# Substitutions in a minibinder against an Arthrobacter helical bundle protein

The target was a three-helix bundle dimerization domain-containing protein from Arthrobacter.

Target sequence: MTGEDEARALVAVINNLSERFPEMPRPDIESVVAEEHGNLNGGPVRDYVPLLVEHAAKKRLTKLAAEVRVSGGLSSVLARKQPAVDNP

Starting binder: SNEELKREILRELRYLKRKIKKYPPSESFMIQFEKAVDIIEDVIKEIEEAGGESPEIAKKLSILLGALKKLKKIADENEKKALQ

Structure prediction before any mutation:
Amino acid sequence: MTGEDEARALVAVINNLSERFPEMPRPDIESVVAEEHGNLNGGPVRDYVPLLVEHAAKKRLTKLAAEVRVSGGLSSVLARKQPAVDNP
Amino acid sequence: SNEELKREILRELRYLKRKIKKYPPSESFMIQFEKAVDIIEDVIKEIEEAGGESPEIAKKLSILLGALKKLKKIADENEKKALQ
Repeated sequence: MTGEDEARALVAVINNLSERFPEMPRPDIESVVAEEHGNLNGGPVRDYVPLLVEHAAKKRLTKLAAEVRVSGGLSSVLARKQPAVDNP
Repeated sequence: SNEELKREILRELRYLKRKIKKYPPSESFMIQFEKAVDIIEDVIKEIEEAGGESPEIAKKLSILLGALKKLKKIADENEKKALQ
């Protein structure tokens, strides 16, 4: 795998992750991918670097996305406990 | 099949763990190996959660197996250097 093939594969990884996490800004996805890719600099086997990067990035983005949903869901749960609309 | 690929991967992991313990490789090798182990554990969970054969899982398993075989070649070369 050449460096250009690897870079092209990482662009595909970013595009795939953007589709999977539409709520995540693309720059944030790009930053996570770049960090994970940098962690693999100097690795002796390059063929699966895009798989390693995508897997690690997906785990981080899944956790981040779940934290956003829990915060939004928690606010929704709190609103149901307090009848704010019916009790001005 | 995904089960056959899983068995081959586990065989390669057992071999690699033995060689790594006896002939410790470079830090960059260890980083890649440990990340591969993490993926393999997660993919095994995906196999268990899938209701049948998944082509996406099979693709991941094939890539991982190929990578493990390349790591195996490096581990074997490392052993040869250690025995010089």

All structures and effects described here were predicted by computation, and real binding may differ.

1. The first mutant put threonine in place of Ser28, a residue in binder helix 2 that hydrogen-bonded to the backbone of target Gly42. It was predicted to bind about as tightly as the starting design, which remained the incumbent. Threonine, which also carries a hydroxyl, kept the bond and rested against Gly42.

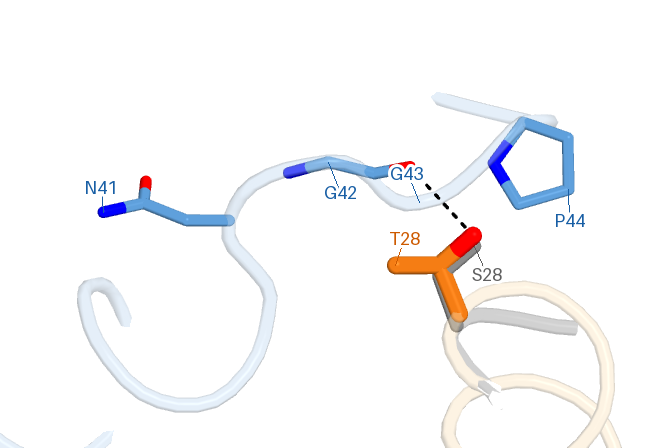
Threonine (orange) in place of binder Ser28 (gray), with target Asn41 through Pro44 in blue. Each close-up shows one of several predicted models, with close polar atoms joined by dashes; the description keeps to bonds found in a majority of the models.

2. Leucine went in place of Phe29, whose ring lay against target Pro44. The predicted stability of the complex hardly moved, so phenylalanine stayed. Leucine also met Pro44, suggesting that this contact did not require an aromatic ring.

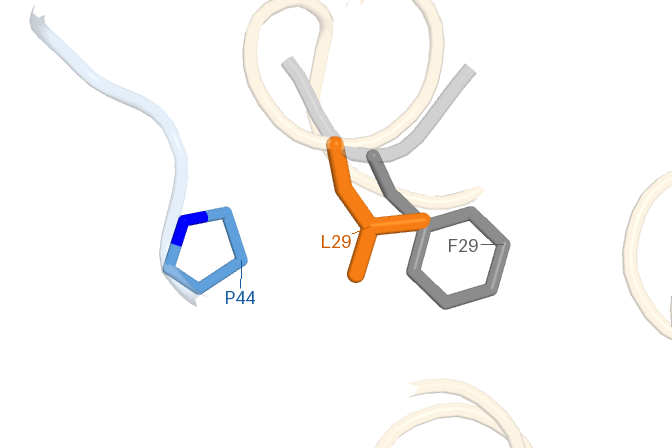
Leucine in place of binder Phe29, beside target Pro44.

3. Glycine in place of Ser28 removed the side chain from the residue bonded to target Gly42. Predicted binding was essentially unchanged, and serine was retained. Glycine lost the hydrogen bond and only grazed the target's Gly42–Pro44 loop, so that bond probably contributed little.

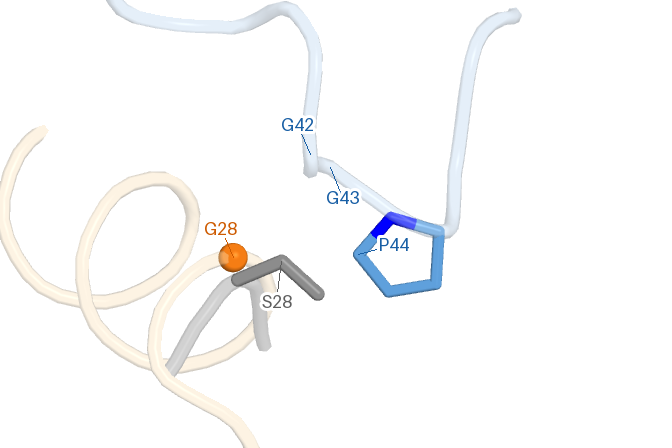
Glycine in place of binder Ser28, with target Gly42, Gly43 and Pro44.

4. In binder helix 3, proline was tried in place of Gly66, which had no lasting contact with the target. This mutant was predicted to bind more tightly and became the incumbent. Proline made no lasting contact either, while binder Ala36 and Lys70 lost their packing against target Tyr48 and Asp47, respectively. The contacts did not explain the gain; proline may have restricted or bent the helix favorably.

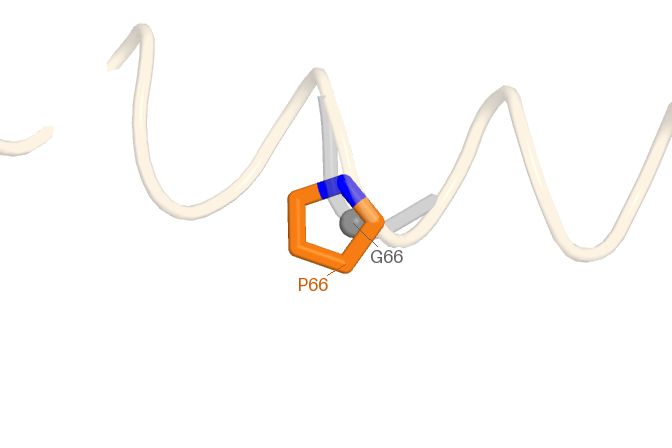
Proline in place of binder Gly66, with no target residue near enough to show.

5. Asparagine was placed in helix 2 in place of Lys35, which formed a salt bridge with target Glu36 and leaned on Leu40. The substitution was predicted to destabilize the complex and was dropped. Asparagine touched target Leu52 but lost both earlier partners, probably because it was too short to reach them.

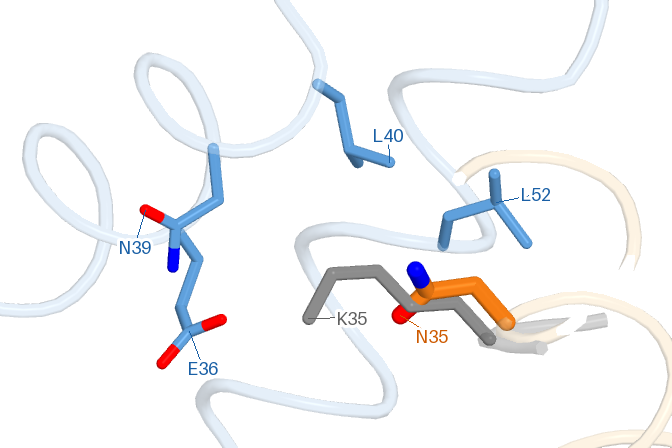
Asparagine in place of binder Lys35, with target Glu36, Leu40 and Leu52.

6. Next came glutamate in place of Gln32, a helix 2 residue that nestled against target Gly43, Pro44, Val45 and Tyr48 and hydrogen-bonded to the Val45 backbone. The mutant was predicted to bind far more tightly, and Glu32 joined Pro66 in the incumbent. Glutamate kept those contacts and added target Leu40, while binder Lys35 met target Leu52 and binder Ala36 regained Tyr48. A carboxylate can accept a stronger hydrogen bond from a backbone NH than an amide can, which may have anchored the target loop better.

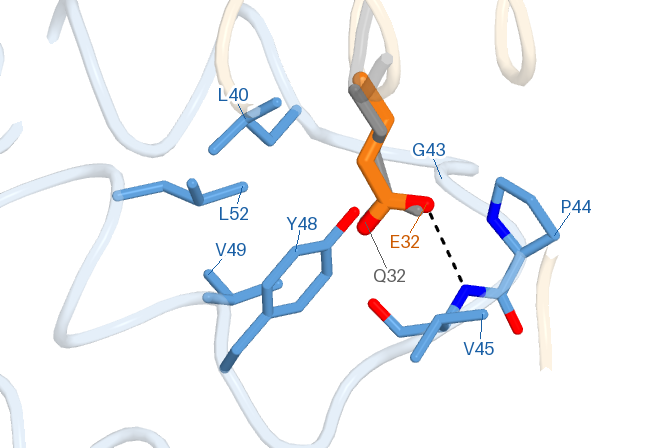
Glutamate in place of binder Gln32, among target Leu40, Gly43, Pro44, Val45 and Tyr48.

7. Arginine went in place of Lys60, a helix 3 residue close to the like charge of target Lys58. With no real change in predicted binding, the incumbent stood. Arginine settled on target Leu51, but it preserved the positive charge, perhaps limiting any benefit.

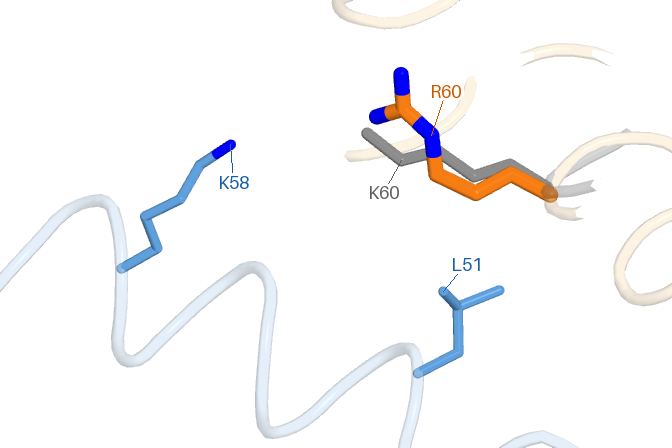
Arginine in place of binder Lys60, with target Leu51 and Lys58.

8. Farther along helix 3, proline was put in place of Ile74, which touched target Pro44. The complex was predicted to be about as stable as before, and isoleucine stayed. Proline held the same contact and binder Leu71 also reached Pro44, possibly offsetting any strain in the helix.

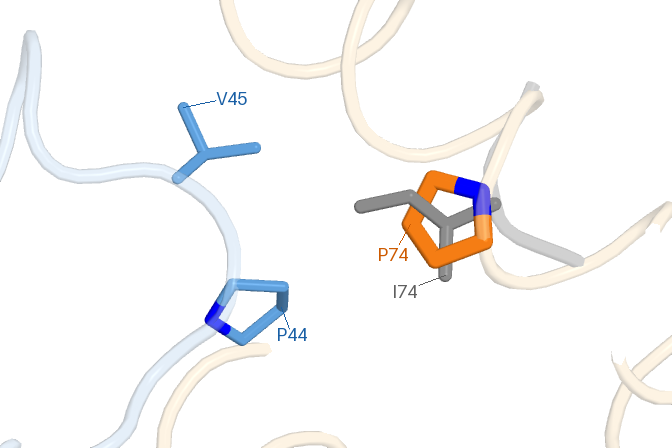
Proline in place of binder Ile74, beside target Pro44 and Val45.

9. Valine in place of Ile31 shortened a helix 2 side chain that only brushed target Asn39 and Leu40. The mutant was predicted to bind much like the incumbent and was not kept. Valine was equally peripheral, so the missing carbon presumably mattered little.

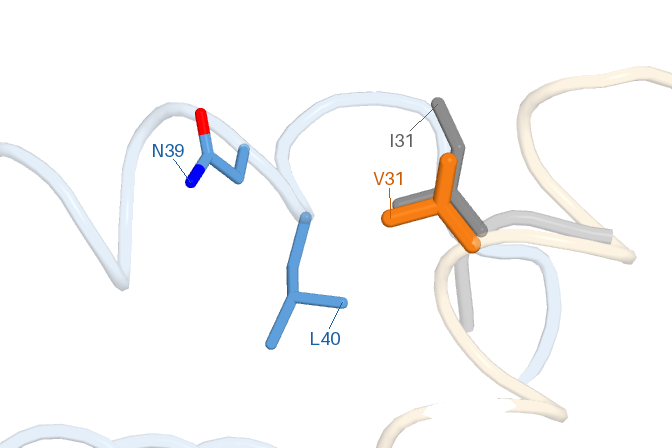
Valine in place of binder Ile31, near target Asn39 and Leu40.

10. In binder helix 1, arginine was tried in place of Lys17, which had no persistent partner on the target. Predicted affinity stayed level, and lysine remained. Arginine found no partner either, consistent with a conservative change away from the interface.

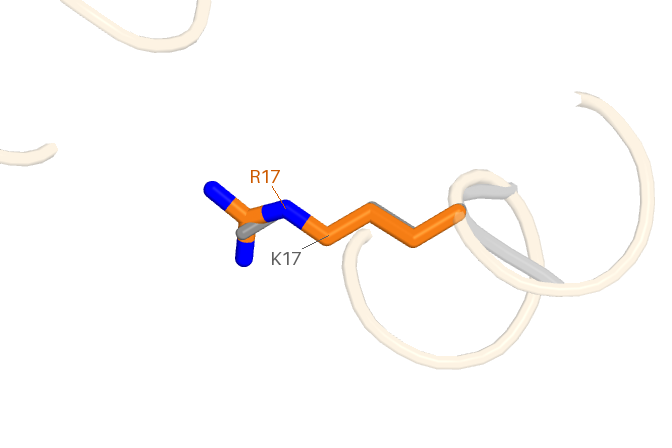
Arginine in place of binder Lys17, with no target residue close enough to draw.

11. Asparagine went in place of Phe29, the helix 2 residue lying on target Pro44. This mutant was predicted to bind far more weakly and was discarded. Asparagine still touched Pro44, so the contacts alone did not account for the loss. Since leucine had been tolerated, the likely requirement was a sizable nonpolar side chain against the proline ring.

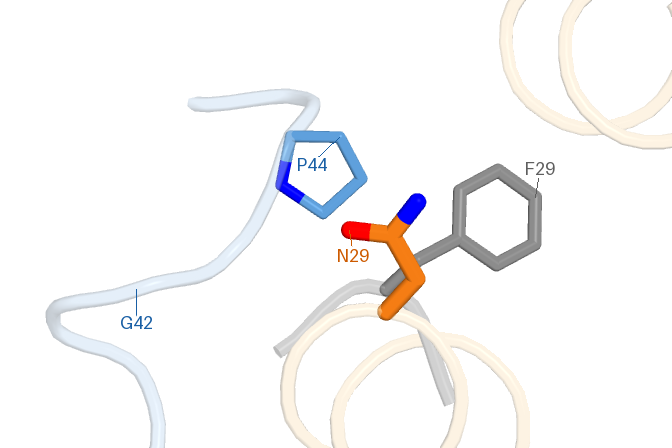
Asparagine in place of binder Phe29, with target Gly42 and Pro44.

12. Leucine was introduced in place of Lys70, which reached from helix 3 across target Val45 and formed a salt bridge with Asp47. The substitution was predicted to leave stability much the same and was not adopted. Leucine kept only the Val45 contact, suggesting that the salt bridge was worth little, as is common for solvent-exposed ion pairs.

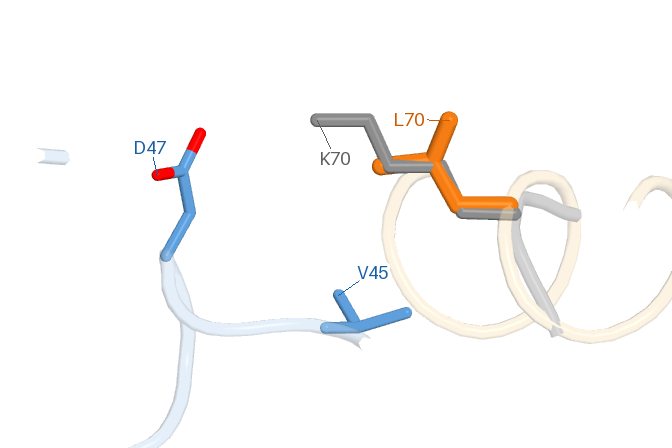
Leucine in place of binder Lys70, with target Val45 and Asp47.

13. Tyrosine went in place of Lys35, which by then paired with target Glu36 and rested on Leu52. The substitution was predicted to stabilize the complex and was carried forward with Glu32 and Pro66. Tyrosine hydrogen-bonded to target Glu36 and Asn39 and lay against Asn39, Leu40, Leu52 and Ala56, while binder Asp38 gained a salt bridge to target Lys59. The ring probably covered the nonpolar patch while holding its hydroxyl out to the polar edge.

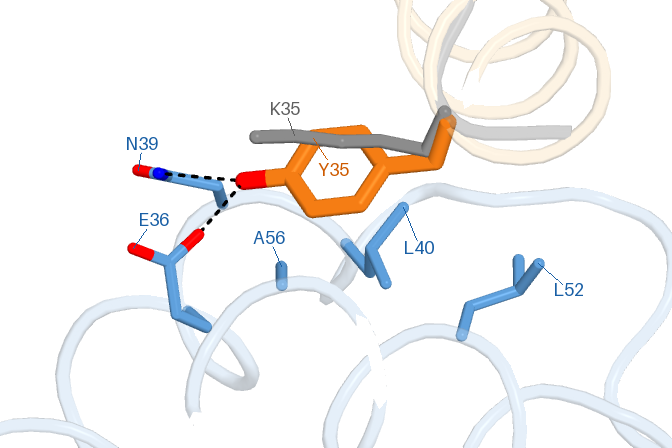
Tyrosine in place of binder Lys35, among target Glu36, Asn39, Leu40, Leu52 and Ala56.

14. Glutamate was then tried in place of Tyr35, which bonded to target Glu36 and Asn39 and covered the neighboring leucines. Weaker binding was predicted, so tyrosine stayed. Glutamate retained only the packing against Leu52 and brought a negative charge near Glu36; both repulsion and lost contact probably contributed.

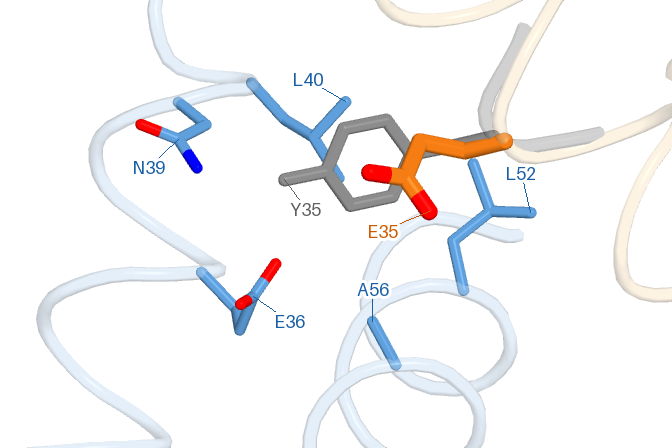
Glutamate in place of binder Tyr35, with target Glu36, Asn39, Leu40 and Leu52.

15. Asparagine in place of Glu32 altered the residue that sat along the target loop and now hydrogen-bonded to both Tyr48 and the Val45 backbone. The mutant was predicted to bind more weakly and was set aside. Asparagine still touched target Leu40, Pro44 and Tyr48 but made neither bond. Glutamine and glutamate had both reached Val45, so the shorter side chain was the likely cause.

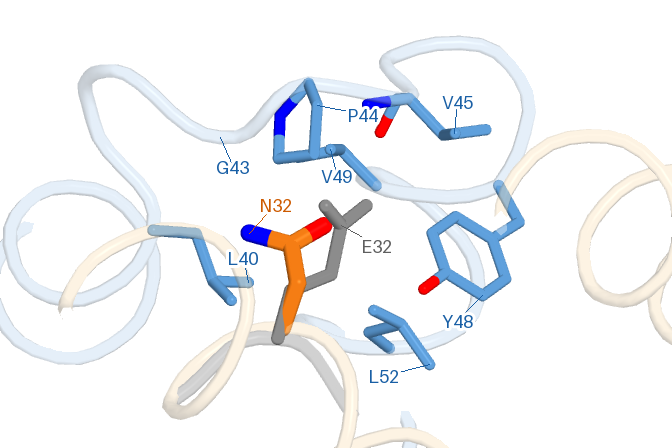
Asparagine in place of binder Glu32, with target Leu40, Pro44, Val45 and Tyr48.

16. Serine went in place of Lys70, the partner of target Val45 and Asp47. The complex was predicted to be similarly stable, leaving the incumbent unchanged. Like leucine, serine touched Val45 without a salt bridge, again implying that the charge was dispensable.

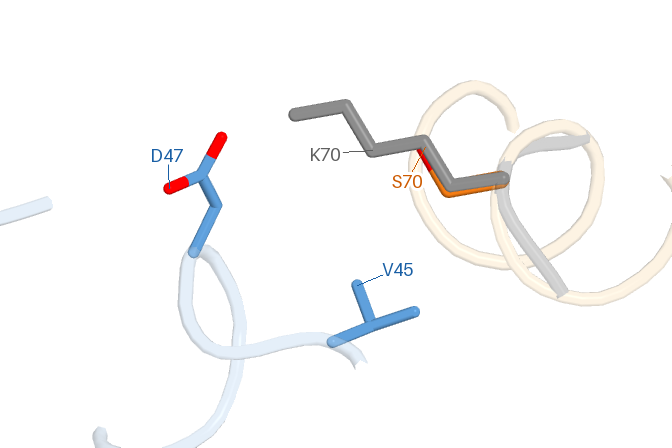
Serine in place of binder Lys70, beside target Val45 and Asp47.

17. Glycine in place of Ala67 removed a helix 3 methyl group that sat against target Tyr48. Predicted binding was about the same, and alanine was kept. Glycine only skimmed target Val45 and Tyr48, while binder Lys60 gained contact with target Leu51. The methyl group may have mattered little, or the new contact may have compensated.

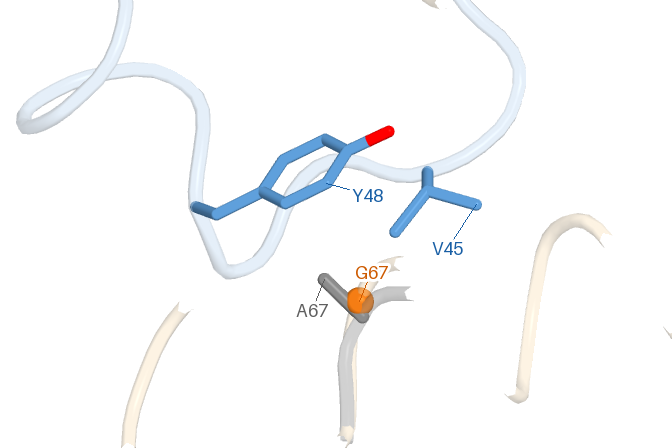
Glycine in place of binder Ala67, near target Val45 and Tyr48.

The best design overall was mutant 13, with glutamate in place of Gln32, tyrosine in place of Lys35 and proline in place of Gly66. It was predicted to bind far more tightly than the starting design, and its interface was modelled with confidence.

Final binder: SNEELKREILRELRYLKRKIKKYPPSESFMIEFEYAVDIIEDVIKEIEEAGGESPEIAKKLSILLPALKKLKKIADENEKKALQ

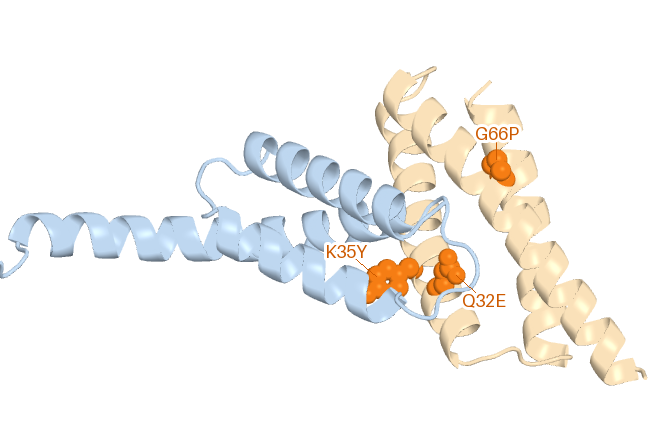
The final complex, with the target pale blue, the binder pale orange and the substituted side chains as orange spheres.

The predictions favored a binder anchored through helix 2 at positions 29, 32 and 35. Position 29 called for a nonpolar side chain, phenylalanine or leucine, against target Pro44. Position 32 did best with glutamate reaching the backbone of target Val45, and position 35 with tyrosine covering target Leu40, Leu52 and Ala56 while bonding to Glu36 and Asn39. Proline at binder position 66 also helped, apparently indirectly.

Binder Ile39, Asp42, Ile63 and Leu64 extended the interface over target Tyr48, Leu51, His55 and Lys59, but were never varied, so their preferences remained unknown. Binder positions 17, 28, 31, 60, 67, 70 and 74 tolerated the substitutions tried without benefit. The predictions disfavored short, polar asparagine at any of the three anchor positions, and a negative charge at position 35 beside target Glu36.